# Designing a nanobody against ribosomal protein bS20

The target is small ribosomal subunit protein bS20 from Planctomycetota.

Target sequence: MRQDKKRHARNKWRKQRVRLQTRAFSEAVRTKDVKGAEEEFRKLCSILDKVSSTSTMHKNTAARKKSRLAAHLKALRAA

Starting nanobody, numbered sequentially along the chain: EVQLVESGGGLVQAGDSLRLSCTASGRTFSIGSMAWFRQAPGKEREFVSVIRWGYGTTDYADSVRGRFSISADSAKNTVYLQMNSLKPEDTAVYYCAVSSRYIIFPEDFFDEVDHWGQGTQVTVSS

Predicted structure:
């Protein structure tokens, strides 16, 4: 059905946004760019909140992902 | 190209320990993360553990948390998996994997693998 194809395309697009922003955060962490990592962290948390308000991701999943992001940022700041 | 050389597999009894190692060798490859996966007969390859180069942050599958410990010697480009309190359910071929990316979420690792090892058999008899 056309509605199902559109829903699948939107879900794929949302997952890709999360993946791309996650890569941006991870690159800032890898290169020890604290200010960059803080900026990408805020952007990624915002995307996770938006995506978890849809059927693409459950809010519990988004919360767990944000907790892991915060742990990696904390490790970077302590280095 | 990168070659991953696993070792340490074998046949053990339930309750035993075993230590796997995997060395990444080759030129022109920057390691971001290394991981262990396993594949039991008739099942899909599943995530076991990951360690990130640099800070050494780790994650584990729930089924092995508290029993397995991943560590690295980054000077030797080597990752280890210490497997304690082995159960028959741990029987599988264990694969080393490497990614050039710093992998934040363990569930993303499979799609980010750059190179796989050939695998080492671990068999746990009851």
């Amino acid at each position: 059905m056309r509605q199902d194809k559109k829903r699948h395309a939107r879900n794929k697009w949302r997952k890709q946004r999360v993946r791309l922003q996650t890569r941006a955060f991870s690159e800032a962490v890898r290169t020890k760019d604290v200010k960059g990592a803080e900026e990408e962290f805020r952007k990624l948390c915002s995307i996770l909140d938006k995506v978890s308000s849809t059927s693409t991701m459950h809010k519990n999943t988004a919360a767990r992902k944000k907790s892991r992001l915060a742990a990696h940022l904390k490790a970077l700041r302590a280095a | 190209e990168v070659q991953l050389v696993e070792s340490g597999g074998g046949l053990v009894q339930a309750g035993d320990s075993l230590r796997l190692s995997c060395t990444a060798s080759g030129r022109t490859f920057s390691i971001g993360s290394m991981a262990w996966f396993r594949q039991a007969p008739g099942k899909e390859r599943e995530f076991v553990s990951v360690i990130r180069w640099g800070y050494g942050t780790t994650d584990y599958a729930d089924s092995v948390r508290g029993r397995f410990s991943i560590s690295a010697d980054s000077a030797k480009n080597t990752v280890y998996l210490q497997m304690n309190s082995l159960k028959p359910e741990d029987t599988a071929v264990y694969y080393c994997a490497v990614s050039s990316r710093y992998i934040i979420f363990p569930e993303d690792f499979f799609d980010e693998v750059d190179h796989w090892g050939q695998g080492t058999q671990v068999t746990v008899s009851s």

All structures and binding effects described here are predicted by computation, and none has been measured in a laboratory.

## CDR3 and the target's helices

Q: What happens when the starting nanobody takes the CDR3 mutation I104V?

A: Predicted binding is improved, and this variant becomes the current lead. I104 rests against the target's T22, F25, S26 and H72. Valine, one carbon shorter, gives up T22 but keeps the other three and adds a hydrogen bond from its backbone to H72. The smaller branched side chain may let the loop settle close enough to make that bond.

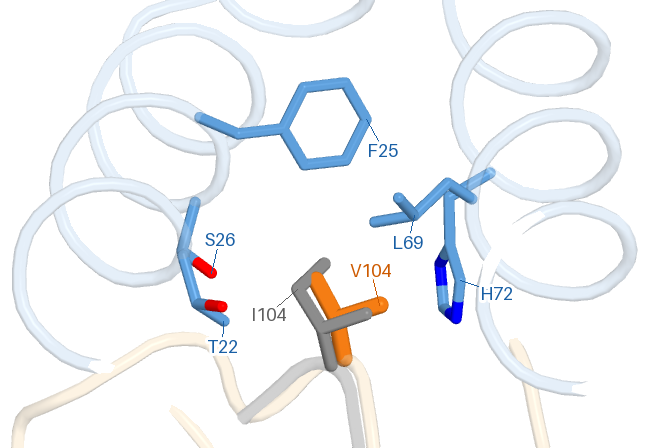
I104V beside target T22, F25, S26, L69 and H72, with the old side chain in gray, the new one in orange and target residues in blue. Here and below, any dashes link polar atoms that lie close in one sampled model; a bond that most other predictions lack is treated as absent in the text.

Q: How does the current lead respond to a charge reversal in CDR3, E107K?

A: Predicted binding is essentially unchanged, so the lead stays. E107 forms a salt bridge with the target's K65, whereas lysine finds no lasting partner. The bridge apparently contributes little here, as is common for charge pairs that compete with water.

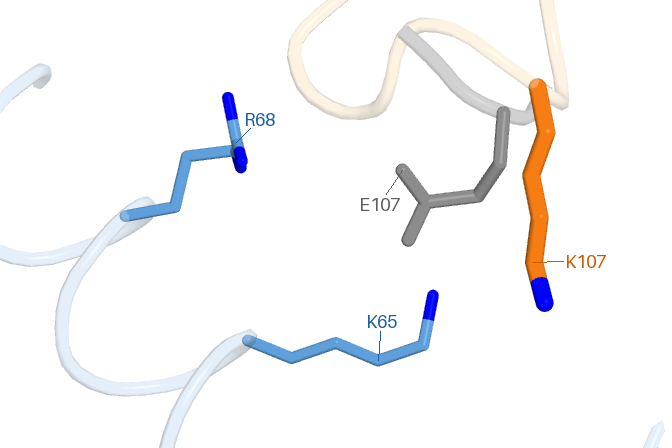
E107K with target K65 and R68.

Q: What does R101Y, also in CDR3, do?

A: The modelled interaction stays about as strong, and the mutation is not kept. R101 lies against the target's R23, putting two positive charges close together. Tyrosine removes that pairing and touches both R23 and S26. Elsewhere, the binder's V104 gains target T22 while its Y102 loses target R30. Either the repulsion is mild or these changes offset one another.

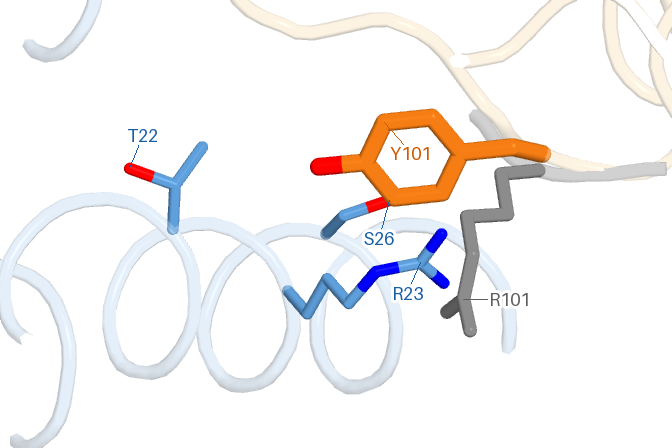
R101Y with target T22, R23 and S26.

Q: What follows from replacing a CDR3 ring with a flexible chain, F105M?

A: Predicted binding is reduced, and the lead keeps F105. The phenylalanine spans the target's T22, K65, R68 and L69, while methionine reaches only the last three. The binder's V104 also loses its backbone hydrogen bond to target H72, although binder T57 gains a contact with that histidine. A rigid, flat ring probably fills this site and supports the neighboring loop better than a flexible chain.

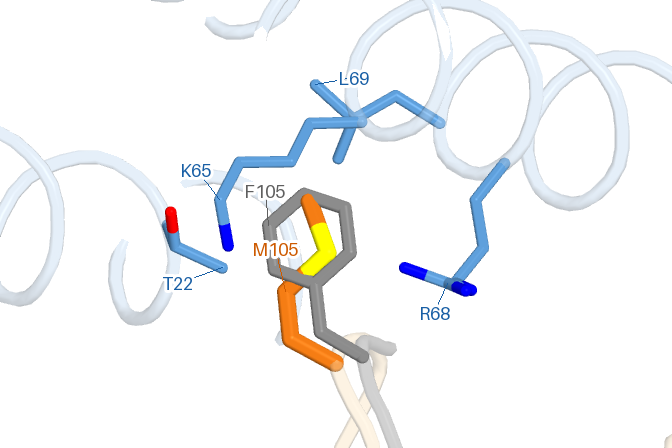
F105M with target T22, K65, R68 and L69.

## CDR2 and CDR3 around target R68 and H72

Q: What is the effect of D59W in CDR2?

A: The modelled interaction gets weaker, so D59 stays. Its salt bridge with the target's R68 gives way to simple contact between tryptophan and that arginine. New bridges form from binder E107 to target R68 and from binder D108 to target K65, but do not make up the difference. The cost could come from the lost charge or from the added bulk, and this variant cannot separate the two.

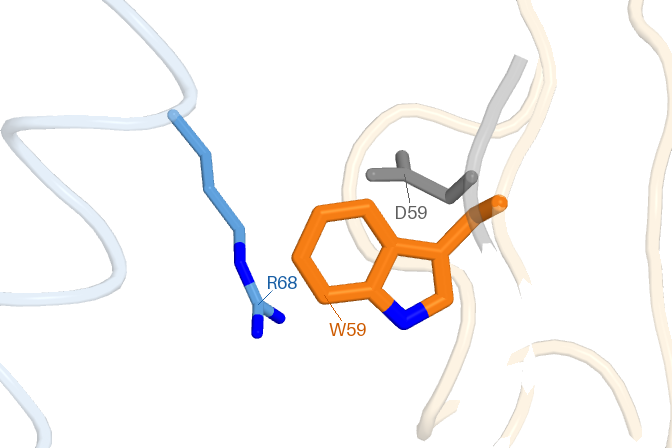
D59W with target R68.

Q: What if CDR3 loses a hydroxyl group through Y102F?

A: Predicted binding is about the same, and the lead retains tyrosine. Y102 lies against the target's S26, V29, R30 and H72, with a hydrogen bond to H72 and another from its backbone to S26. Phenylalanine keeps the backbone bond and the packing on V29 and H72, but loses the rest. Meanwhile binder V104 gains target T22, binder E107 pairs with target R68, and binder Y55 leaves target K32. The ring seems to matter more than its hydroxyl.

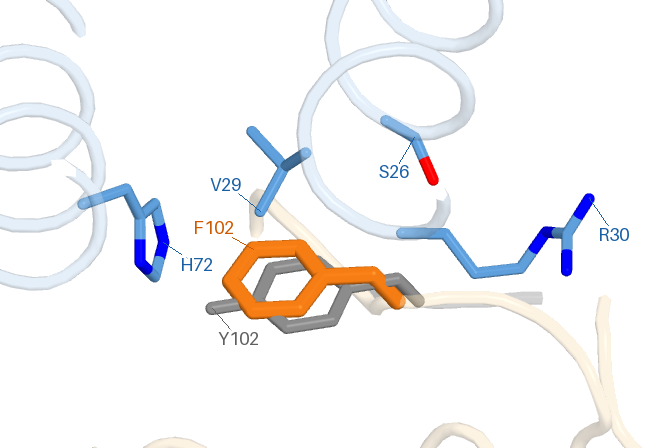
Y102F with target S26, V29, R30 and H72.

Q: How does a small, branched side chain fare in CDR3 with F105V?

A: Predicted binding is sharply reduced, and the variant is set aside. No reliable bound arrangement emerges, so valine's contacts cannot be described. It is plausibly too short to cover the target surface that phenylalanine spans between T22, K65, R68 and L69.

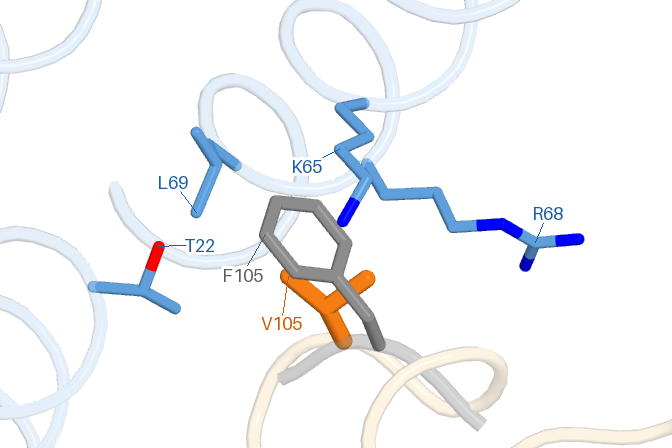
F105V with target T22, K65, R68 and L69.

Q: What does a polar group of similar shape bring in V104T?

A: There is no clear change in predicted binding, and valine remains. Threonine preserves the packing on the target's F25 and H72 and the backbone hydrogen bond to H72. Where valine simply touches target S26, threonine hydrogen-bonds to it. The site appears to accept a small branched residue with or without a hydroxyl.

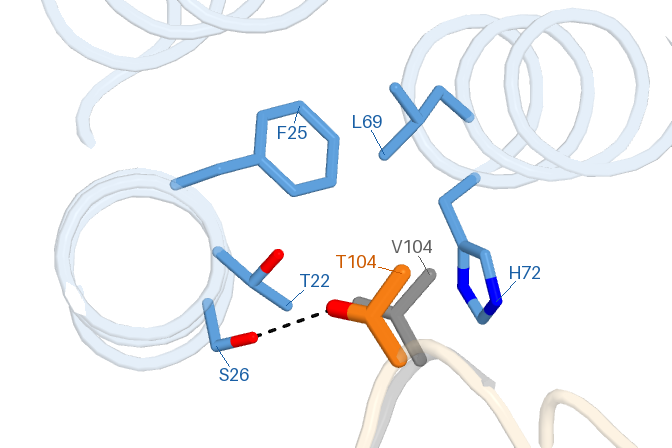
V104T with target T22, F25, S26, L69 and H72.

Q: What comes of P106W, which puts a large aromatic residue into CDR3?

A: The modelled interaction gets stronger, and the variant, carrying I104V and P106W, is now the current lead. Proline rests on the target's R68, yet tryptophan only grazes it. The salt bridges rearrange: binder E107 switches from target K65 to R68, and binder D59 loses its bridge to R68, which is evidently not indispensable. These contacts do not explain the gain. Removing proline's backbone constraint may let the loop sit differently, but that is conjecture.

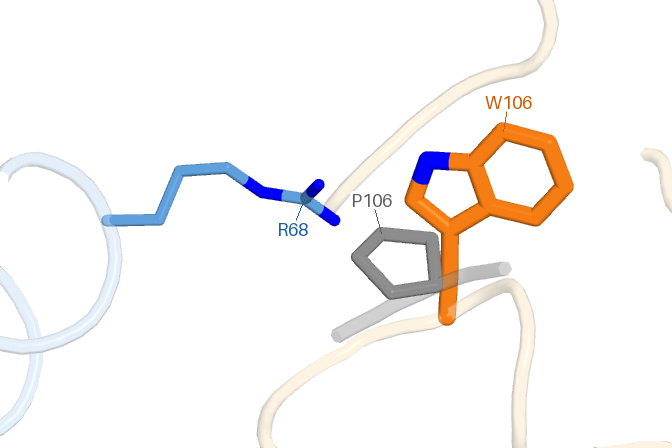
P106W with target R68.

Q: In this new lead, what is the result of the hydrophobic exchange F105L?

A: The mutation is computed to be strongly unfavorable and is dropped. Like methionine, leucine keeps the target's K65, R68 and L69 but misses T22. The effects spread to target H72, which loses contact with binder R52 and both its packing and its hydrogen bond with binder Y102. Hydrophobicity alone seems insufficient at position 105, whose shape may help seat the surrounding residues.

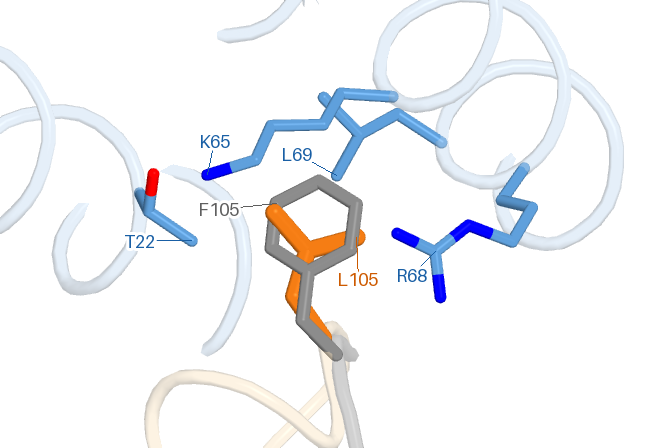
F105L with target T22, K65, R68 and L69.

## The patch around target V29

Q: What happens when CDR2 gains an acidic residue through Y55D?

A: Predicted binding is reduced, so the lead keeps Y55. The tyrosine covers the target's V29, L76 and A79 and hydrogen-bonds to the backbone of V29. Aspartate makes only a glancing contact with V29. Although the target is rich in positive charge, this patch is nonpolar, and a short charged side chain is probably a poor cover for it.

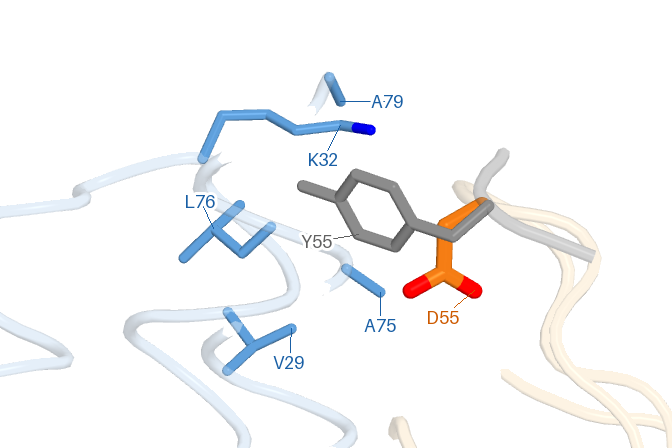
Y55D with target V29, K32, A75, L76 and A79.

## The CDR3 positions facing target T22 and S26

Q: How does the lead take a long, positively charged residue in F105R?

A: Predicted binding falls steeply, and the lead is unaltered. The variant has no dependable docked structure. Arginine would bring positive charge to where phenylalanine lies against the target's K65 and R68, so repulsion may add to the cost of losing the ring.

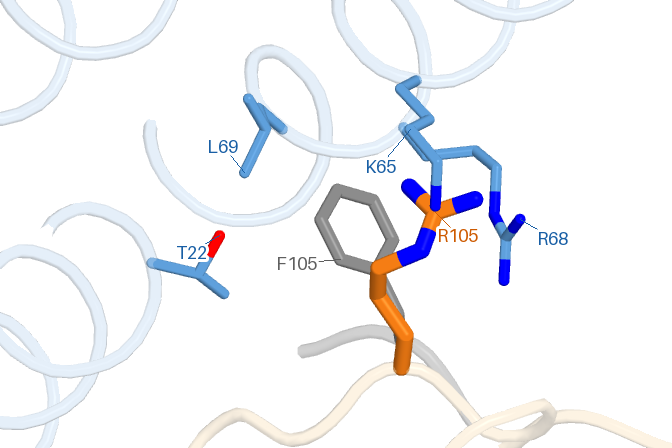
F105R, overlaid on the current lead's pose, with target T22, K65, R68 and L69.

Q: What does the same residue do three positions earlier, in Y102R?

A: The modelled interaction becomes much weaker, and Y102 is retained. In this lead, tyrosine touches the target's V29, R30 and H72 and hydrogen-bonds to S26 and H72. With arginine, the binder cannot be placed with confidence. Losing the ring is a likely cause, perhaps compounded by a positive charge near target R30.

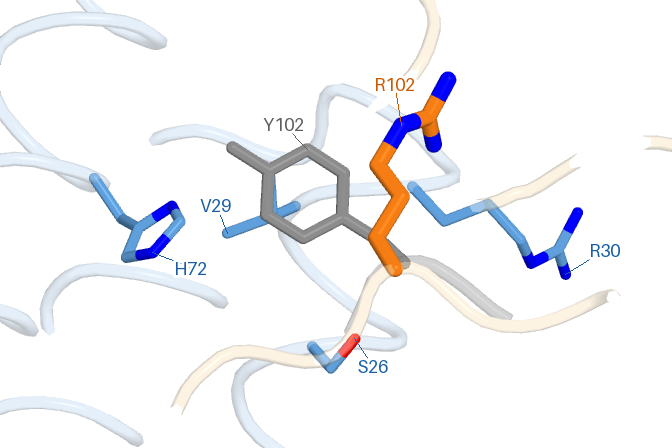
Y102R with target S26, V29, R30 and H72.

Q: And what about a neutral polar residue there, Y102Q?

A: This too is computed to be strongly unfavorable, and it is not adopted. The bound arrangement is again uncertain. Glutamine can form hydrogen bonds and carries no charge, so repulsion cannot account for both results. Given that phenylalanine is tolerated, the likelier shared cause is the missing aromatic surface against the target's V29 and H72.

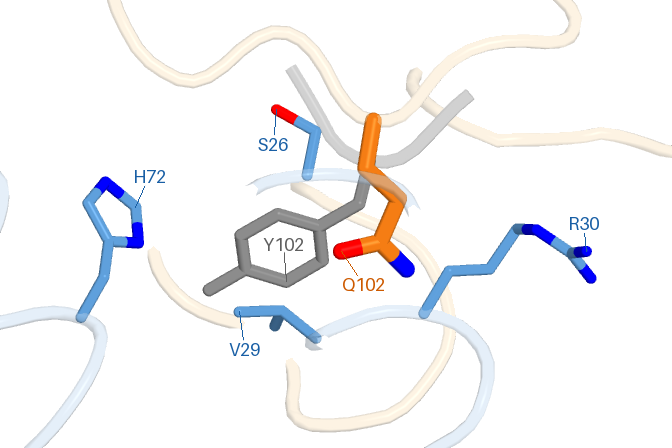
Y102Q with target S26, V29, R30 and H72.

Q: What is the outcome of placing a small amide in CDR3 with F105N?

A: Predicted binding is greatly reduced, and phenylalanine stays. No trustworthy complex is obtained. Asparagine is short and polar, and presumably cannot replace a ring lying against the target's T22, L69 and the hydrocarbon stems of K65 and R68.

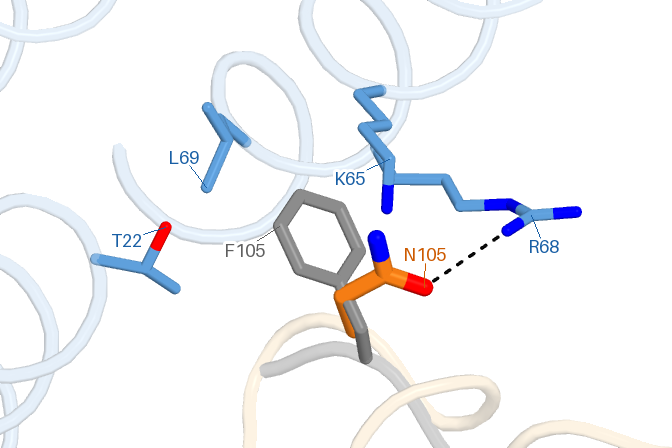
F105N with target T22, K65, R68 and L69.

Q: What does a larger ring system do in Y102W?

A: The modelled interaction gets weaker, though less so than with arginine or glutamine, and the lead stands. Tryptophan keeps the backbone bond to the target's S26 and the packing on V29, R30 and H72, but not the hydrogen bond to H72. In CDR2, R52 loses target H72, and Y55 loses its bond to the target's V29 backbone while gaining contact with A75. Phenylalanine also lacks the H72 bond at no evident cost, so the extra bulk disturbing CDR2 is the more plausible explanation.

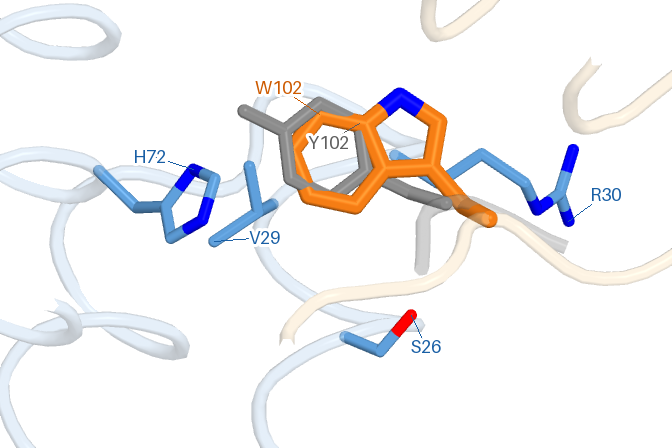
Y102W with target S26, V29, R30 and H72.

Q: How does an aromatic side chain fare at the nearby CDR3 site, V104Y?

A: Predicted binding drops severely, so valine is kept. This variant yields no convincing bound structure. Valine sits among the target's F25, S26 and H72, with its backbone bonded to H72. Since threonine is tolerated and even isoleucine is less favorable, tyrosine is probably too large for the space.

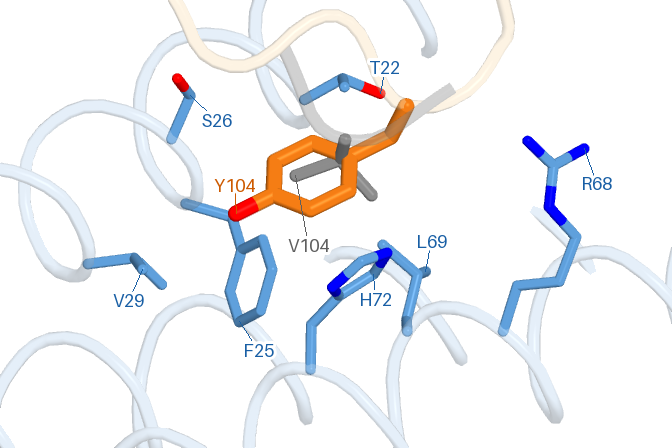
V104Y with target T22, F25, S26, V29, R68, L69 and H72.

## CDR3 near target R23 and K65

Q: What does E112Y, farther along CDR3, change?

A: Predicted binding is effectively unchanged, and the lead keeps E112. Its salt bridge with the target's R23 is replaced by tyrosine lying against the same arginine. Aromatic rings can pair well with arginine, so the two interactions may be comparable, or this position may simply contribute little.

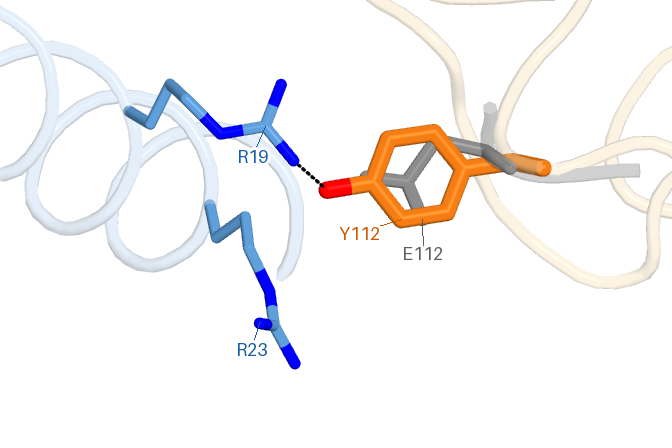
E112Y with target R19 and R23.

Q: What happens when a hydroxyl is added to a CDR3 ring through F105Y?

A: Predicted binding is improved, and this variant becomes the current lead. Tyrosine keeps phenylalanine's contacts with the target's T22, K65 and R68, gives up L69, and adds a hydrogen bond to the backbone of K65. Binder V104 regains target T22, while binder Y102 loses target R30. The gain likely comes from keeping the ring, which every other replacement here lacks, while adding a polar anchor.

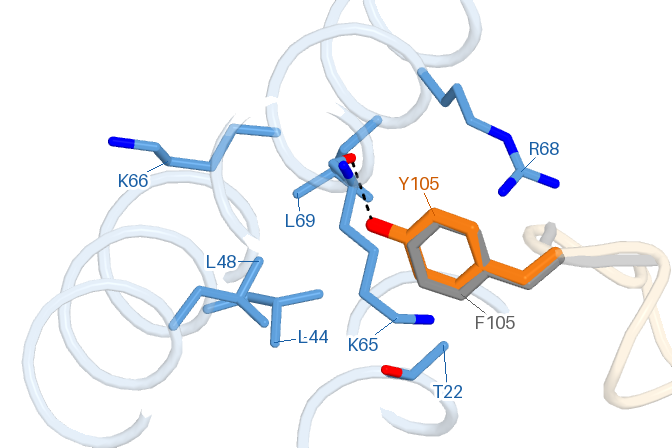
F105Y with target T22, K65, R68, L69 and the nearby L44, L48 and K66.

## What this target wants from a binder

The best design overall carries I104V, F105Y and P106W. Its predicted binding is greatly improved over the starting nanobody, and its interface is modelled with confidence.

Final sequence: EVQLVESGGGLVQAGDSLRLSCTASGRTFSIGSMAWFRQAPGKEREFVSVIRWGYGTTDYADSVRGRFSISADSAKNTVYLQMNSLKPEDTAVYYCAVSSRYIVYWEDFFDEVDHWGQGTQVTVSS

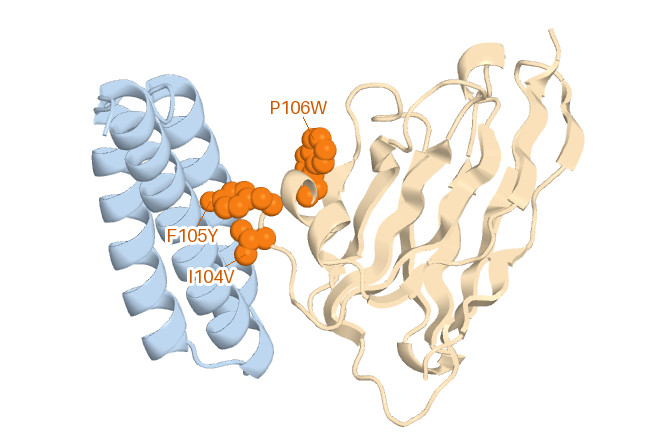
The final complex, with the target in pale blue, the binder in pale orange and the side chains that differ from the start as orange spheres.

The predictions favor an interface built on binder positions 102, 104 and 105. Position 102 suits a single aromatic ring, tyrosine or phenylalanine, against target V29 and H72. Position 104 suits a small branched residue, valine or threonine, beside target F25, S26 and H72. Position 105 calls for a ring across target T22, K65 and R68, preferably tyrosine, which also bonds to the K65 backbone. In CDR2, tyrosine is favored over aspartate at 55 to cover target V29, L76 and A79. Tryptophan is favored over proline at 106, for reasons the contacts leave open.

Charge pairing appears secondary, since the mutations tried at binder positions 101, 107 and 112 leave predicted binding about the same. The changes to avoid, according to the predictions, are non-aromatic residues at 102 or 105, a bulky ring at 104, tryptophan at 59 or 102, and aspartate against the nonpolar patch at 55.